# A nanobody against a HicA family toxin

The target is a bacterial type II toxin-antitoxin system HicA family toxin.

Target sequence: MATLKIRDINKALLKKGFFSQESDHTFFYLFVNGQKTSIWTKYSHGEKEIGNPLIAQMASQTKLEKDQFMDLIRCPLSKEKYIDILKNNGHIK

Starting nanobody, numbered sequentially along the chain: EVQLVESGGGLVQAGGSLRLSCVASGIIDEDDQQAWYRQPPGNERDWVATIYGDKTFYADSVKGRFTVSRDNAKNTLYLQMNSLEPEDTATYYCWDLYDRIWGQGTLVTVSS

Here is the predicted structure of the unmutated complex.
Amino acid sequence: MATLKIRDINKALLKKGFFSQESDHTFFYLFVNGQKTSIWTKYSHGEKEIGNPLIAQMASQTKLEKDQFMDLIRCPLSKEKYIDILKNNGHIK
Amino acid sequence: EVQLVESGGGLVQAGGSLRLSCVASGIIDEDDQQAWYRQPPGNERDWVATIYGDKTFYADSVKGRFTVSRDNAKNTLYLQMNSLEPEDTATYYCWDLYDRIWGQGTLVTVSS
Repeated sequence: MATLKIRDINKALLKKGFFSQESDHTFFYLFVNGQKTSIWTKYSHGEKEIGNPLIAQMASQTKLEKDQFMDLIRCPLSKEKYIDILKNNGHIK
Repeated sequence: EVQLVESGGGLVQAGGSLRLSCVASGIIDEDDQQAWYRQPPGNERDWVATIYGDKTFYADSVKGRFTVSRDNAKNTLYLQMNSLEPEDTATYYCWDLYDRIWGQGTLVTVSS
């Protein structure tokens, strides 16, 4: 059973090019070269850790397999390689 | 536990300026994303400006008039508001992503 701490998610997503906005959820929007892409993810308020169901949701939203998302958060998947994955799969230009 | 306290709000004439401050009671990471939001009377809380490291972002309605900055030595987030308009009337809140906390808010009233 995998879990991720929200603080680690926040730090990793910001370092990988996401910017957060706060509303009914905490949203993250991916920017590339200063431009907002269609890639986003979110988590609900009040979470300190997330488990497999929400990890799977966030992975899908960021257009990654679960293991790739875990690598994005826990680093070895770099920002540059993430952007390459998105381009190769046709999710961004 | 980190707490945020906003100050600097008040009554100002249209065209005037105010500087808001948000002082944190605990240590804030240099990598933390911090932001200003505002809630106009009878409306929902709207995003105003965000700072993350040396990057800043602004809502279209405030670009060119508002400047967000941070003094890490003082643990203080600032919002410089110039060329104020009546539509800027709101309670202004600071937000800290890593600690997931809001300040108590400071009221800005811009009269015509």

All structures and outcomes here are computational predictions, not measurements.

## Position 52 in CDR2

The first trial changes Y to D at position 52, where the binder's tyrosine lies against L14 and F19 of the target. The variant will presumably bind far more weakly than the parent sequence, which for now is the starting nanobody. Aspartate only grazes target F18. A short, charged side chain is probably a poor substitute for a ring on this hydrophobic patch.

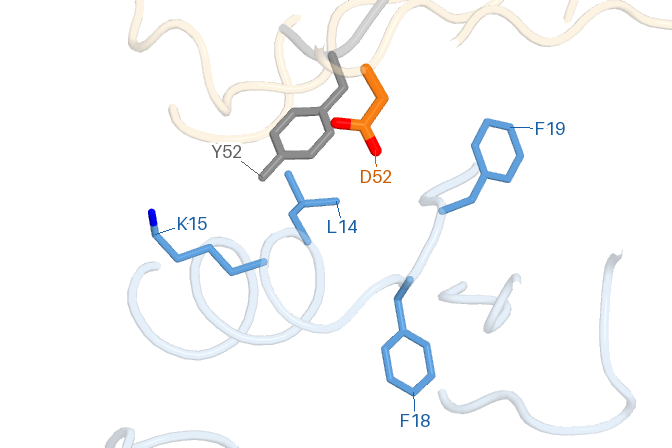
Y to D at position 52 with target L14, K15, F18 and F19, showing the old side chain in gray, the new one in orange and target residues in blue. Only one of the repeated predictions is pictured each time, with dashes for its possible hydrogen bonds; a bond that most other predictions lack is treated as absent in the text.

The next trial changes Y to F at position 52, keeping the ring that meets L14 and F19 but removing its hydroxyl. The prediction is a probable impairment. Phenylalanine retains L14 but loses F19, and binder R100 loses its hydrogen bond to target Y43. The hydroxyl may help to seat the ring.

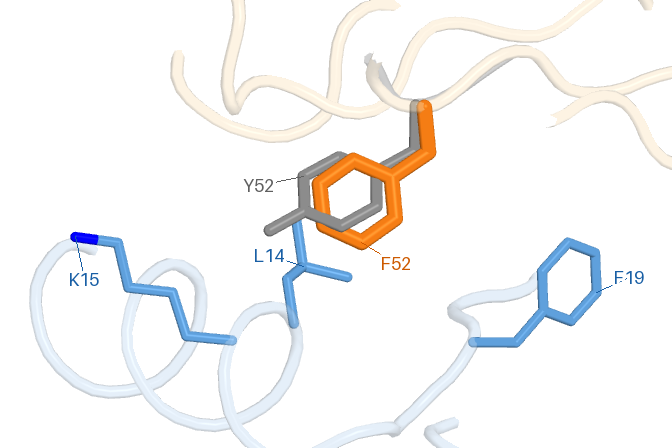
Y to F at position 52, with target L14, K15 and F19.

## CDR3 between the target's helix and strands

Next comes D to P at position 99, whose aspartate only brushes target R7. This mutation is predicted to decrease affinity sharply. No reliable bound arrangement emerges, so contacts offer no explanation. Proline restricts the backbone and may distort the loop.

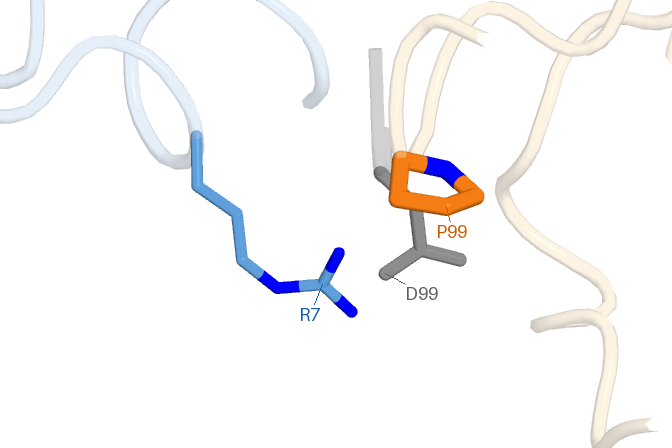
D to P at position 99, with target R7.

Now consider W to K at position 95, where tryptophan rests against target E22. The lysine variant will presumably bind much more weakly than the parent sequence. The complex cannot be modelled with confidence. Although lysine could in principle pair with glutamate, the broad ring seems to matter more than an opposite charge.

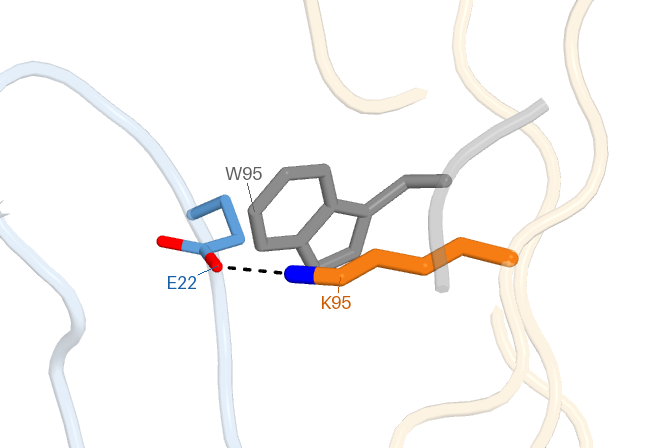
W to K at position 95, with target E22.

The following trial changes Y to F at position 98, which lies along target helix residues N10, K11 and L14. The model indicates a probable improvement. Phenylalanine keeps the same partners, so the contacts do not explain the gain, though shedding a hydroxyl may make the ring easier to bury. F98 enters the parent sequence.

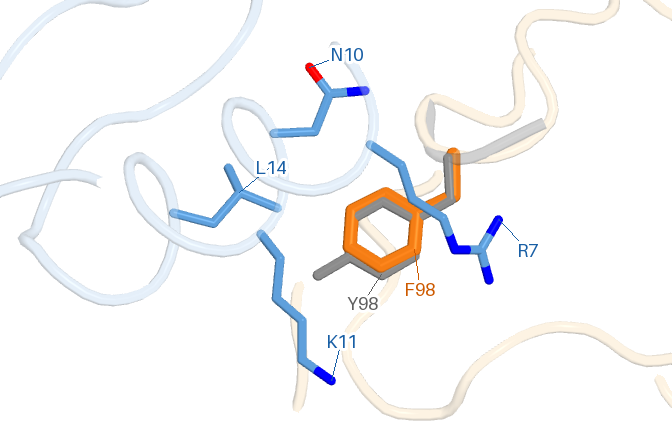
Y to F at position 98, with target R7, N10, K11 and L14.

## Around the target's L14 and F19

In this background, we revisit Y to F at position 52, where tyrosine now packs only on target L14. The mutation is predicted to decrease affinity. Phenylalanine still meets L14, and binder K55 is no longer close to the like charge of target K79. Neither observation explains the loss, but both backgrounds favor tyrosine.

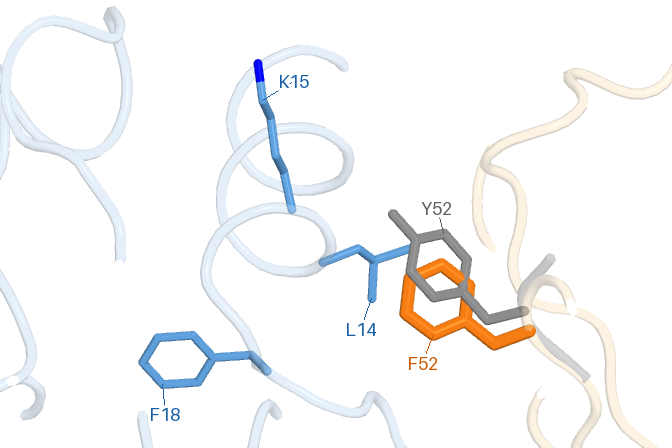
Y to F at position 52 in the F98 background, with target L14, K15 and F18.

Next is L to N at position 97, a CDR3 leucine nestled among target N10, L14, S20 and F28. The variant is expected to bind far more weakly than the parent sequence. Asparagine hydrogen-bonds to N10 and S20 and still touches L14, but loses F28. The CDR1 and CDR2 contacts also rearrange, with binder Y52 trading its packing on L14 for a hydrogen bond to that residue's backbone. The new polar contacts apparently cannot repay the lost hydrophobic fit.

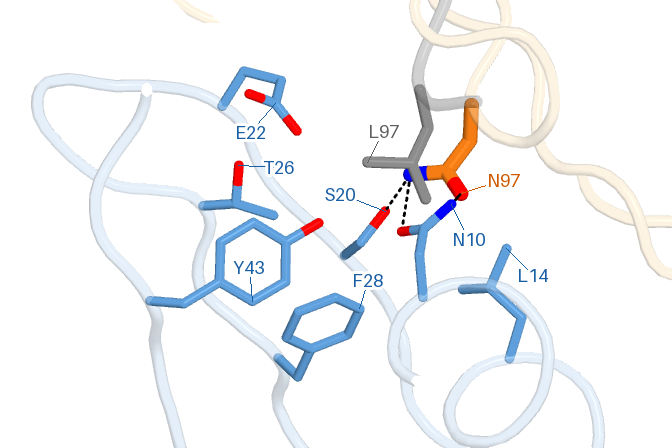
L to N at position 97, with target N10, L14, S20, E22, T26, F28 and Y43.

Back in CDR2, we change F to W at position 57, where phenylalanine sits against target F19. The predicted result is a probable wash. Tryptophan reaches target F31 as well as F19, but the larger ring seems to bring no net benefit. F57 stays.

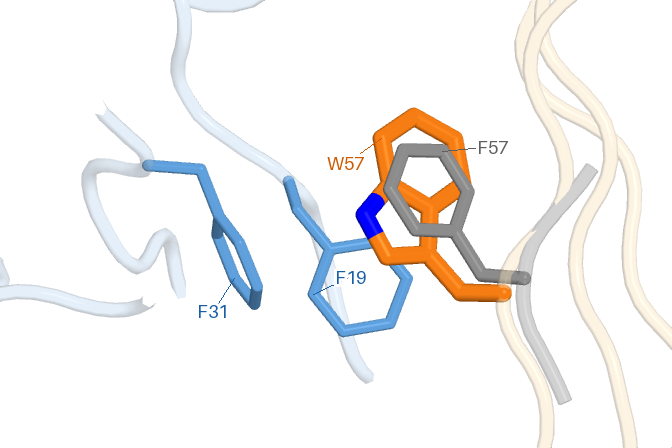
F to W at position 57, with target F19 and F31.

## CDR3 and the region around the target's E22

This trial changes R to I at position 100. The binder's arginine rests on target I6 in the current parent sequence, although in the starting model it forms a salt bridge with E22 and hydrogen bonds to T26 and Y43. The mutation is predicted to decrease affinity greatly. Isoleucine also touches I6, and neighboring binder residues gain polar contacts, including a salt bridge from D99 to target R7. These contacts do not account for the loss, but isoleucine may suffer because it can never make arginine's polar interactions.

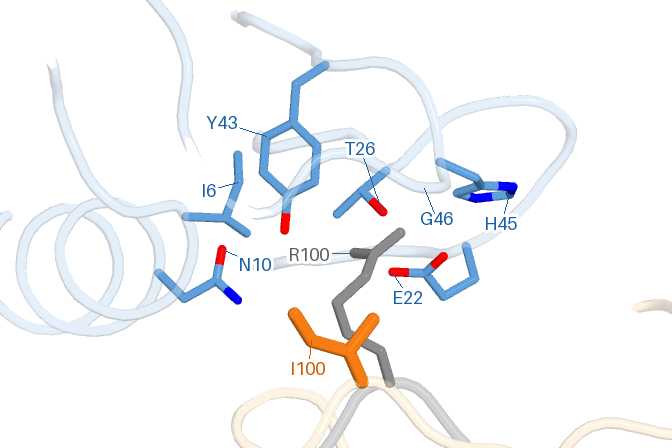
R to I at position 100, with target I6, N10, E22, T26, Y43, H45 and G46.

We next change W to Y at position 95, replacing the ring that rests on target E22. The variant will presumably bind on par with the parent sequence. Tyrosine keeps the packing and adds a hydrogen bond to E22, while binder D29 gains a salt bridge with target K11. Either aromatic ring seems to serve, and W95 is retained.

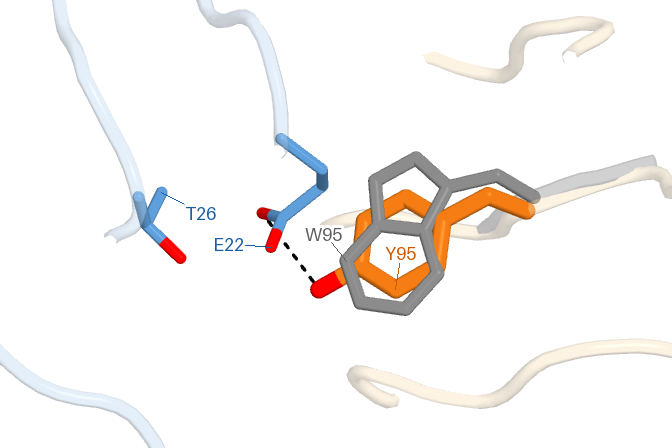
W to Y at position 95, with target E22 and T26.

## CDR1, CDR2 and the strand around the target's S20

In CDR1, we change Q to E at position 33. Glutamine packs on target L14, F19 and S20 and hydrogen-bonds to the S20 backbone. The computed outcome is a probable improvement. Glutamate gives up F19 but keeps the other contacts and adds a hydrogen bond to the S20 side chain, while binder R100 regains its salt bridge with target E22. A carboxylate probably suits this site because it can accept hydrogen bonds from both backbone and hydroxyl. E33 joins F98 in the parent sequence.

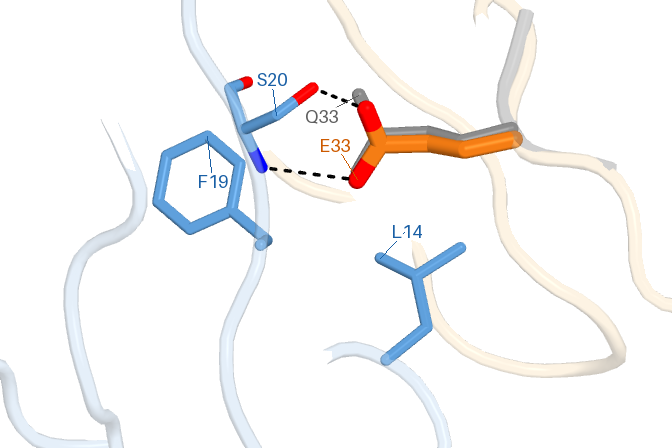
Q to E at position 33, with target L14, F19 and S20.

The next trial is K to T at position 55, a CDR2 lysine close to the like-charged target K79. The mutation is predicted to leave affinity essentially unchanged. Threonine removes that pairing and touches target F19, suggesting that the repulsion costs little. K55 remains.

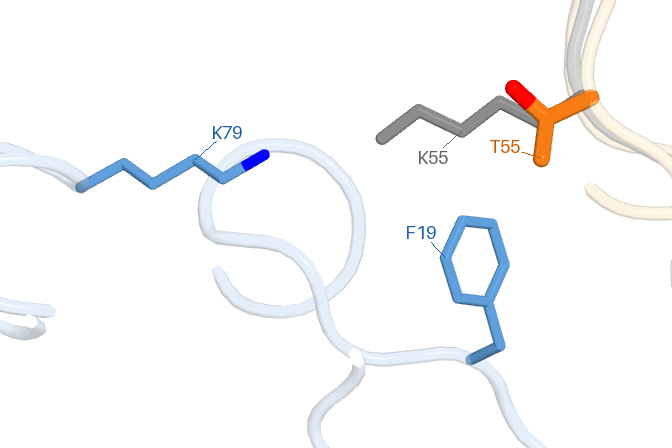
K to T at position 55, with target F19 and K79.

Now we change E to T at position 33, where glutamate packs on target L14 and S20 and hydrogen-bonds to S20. The variant is expected to bind far more weakly than the parent sequence. There is no trustworthy model of the complex, but threonine may simply be too short to make those bonds.

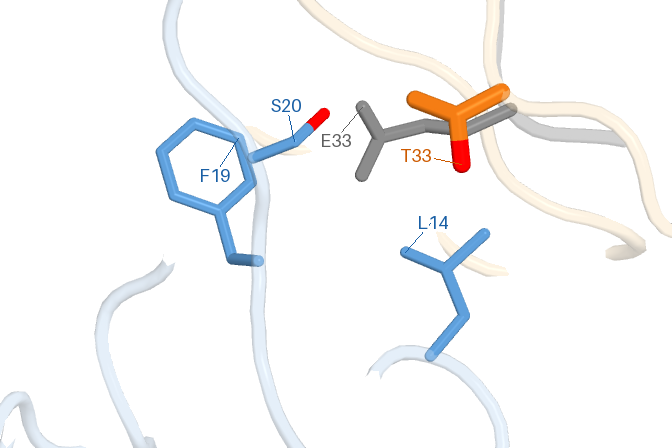
E to T at position 33, with target L14, F19 and S20.

Another trial changes E to L at position 33, replacing the same partner of L14 and S20 with a nonpolar side chain. The prediction is a probable impairment, and a large one. Leucine preserves the packing but forms no hydrogen bond to S20. Elsewhere, binder F57 loses target F31, and R100 leaves target E22 and T26 for I6 and the E47 backbone. Position 33 appears to need both reach and a polar tip.

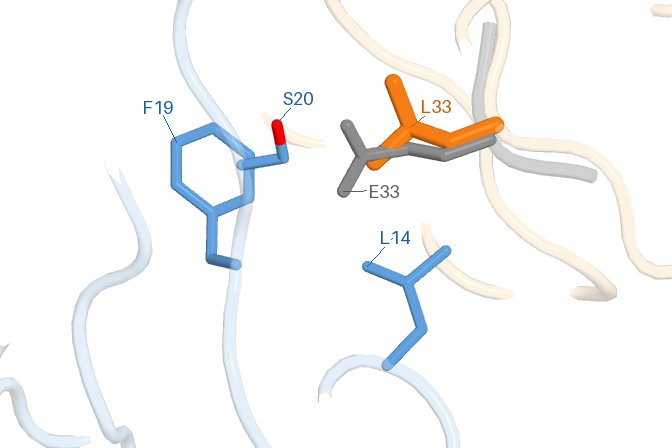
E to L at position 33, with target L14, F19 and S20.

Nearby, we change D to E at position 31, whose aspartate makes only glancing contact with target K11 and L14. The mutation is not expected to alter affinity appreciably. The longer glutamate forms a salt bridge with target K15, but such a pair may be worth little if water competes for both charges. D31 stays.

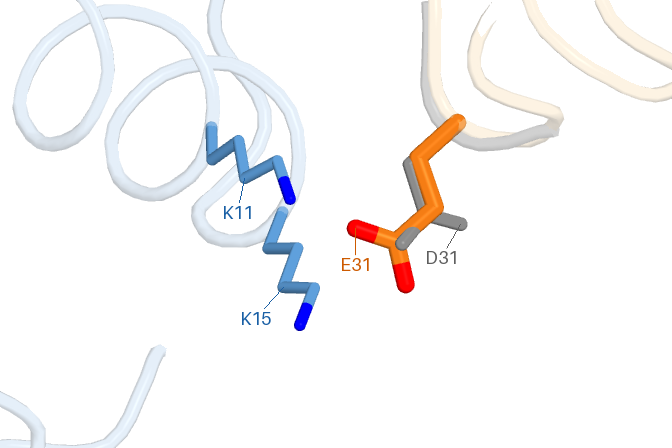
D to E at position 31, with target K11 and K15.

## Side chains facing the target's E22, F19 and F31

We turn to W to Q at position 95, where tryptophan still lies against target E22. The variant will presumably bind far more weakly than the parent sequence. Glutamine also touches E22, but binder R100 loses its hydrogen bond to target T26. Taken with the lysine and tyrosine trials, this suggests that a broad ring supports the local structure in a way that flexible polar chains cannot.

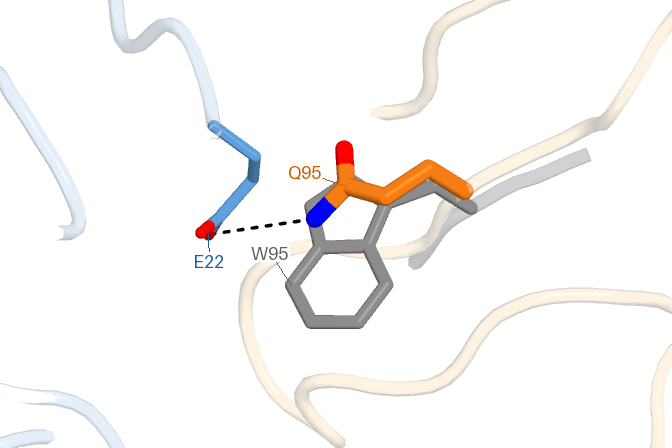
W to Q at position 95, with target E22.

Then comes F to L at position 57, where phenylalanine now contacts both F19 and F31 of the target. The model points to a probable improvement. Leucine keeps both partners, so contacts alone do not explain the gain. Since tryptophan brings no benefit, a smaller aliphatic group may fit these rings more comfortably. L57 enters the parent sequence.

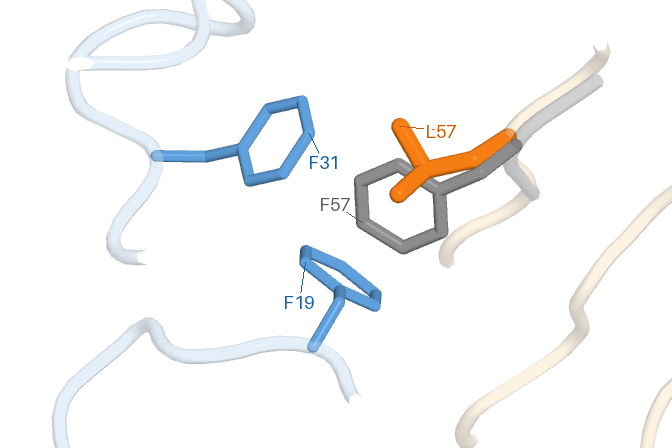
F to L at position 57, with target F19 and F31.

## The assembled interface

The best design combines Q to E at position 33, F to L at position 57 and Y to F at position 98. It is predicted to bind far better than the starting nanobody, with a confidently modelled interface.

Final sequence: EVQLVESGGGLVQAGGSLRLSCVASGIIDEDDEQAWYRQPPGNERDWVATIYGDKTLYADSVKGRFTVSRDNAKNTLYLQMNSLEPEDTATYYCWDLFDRIWGQGTLVTVSS

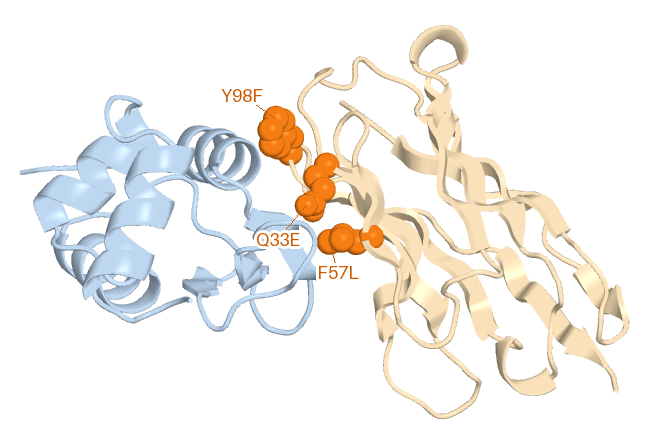
The final complex, with the target in pale blue, the binder in pale orange and the side chains that differ from the start as orange spheres.

The predictions favor a binder that covers the target's L14 with hydrophobic side chains: leucine at position 97, which also reaches F28, phenylalanine at 98 along the helix, and tyrosine at 52. They favor leucine over larger rings at 57, against target F19 and F31.

The preferred polar anchors are glutamate at 33, bonded to target S20, and arginine at 100, which engages target E22, T26 and Y43. Position 95 calls for an aromatic ring against E22, either tryptophan or tyrosine. Framework residues Y37, W47 and W102 also contact target Q21 or E22, but their importance is untested.

The predictions argue against small polar replacements at 52 and 97, removal of the hydroxyl at 52, flexible polar chains at 95, short or nonpolar residues at 33, proline at 99 and isoleucine at 100. The charge adjustments at 31 and 55 make little computed difference, and added polar contacts seem unable to replace good packing.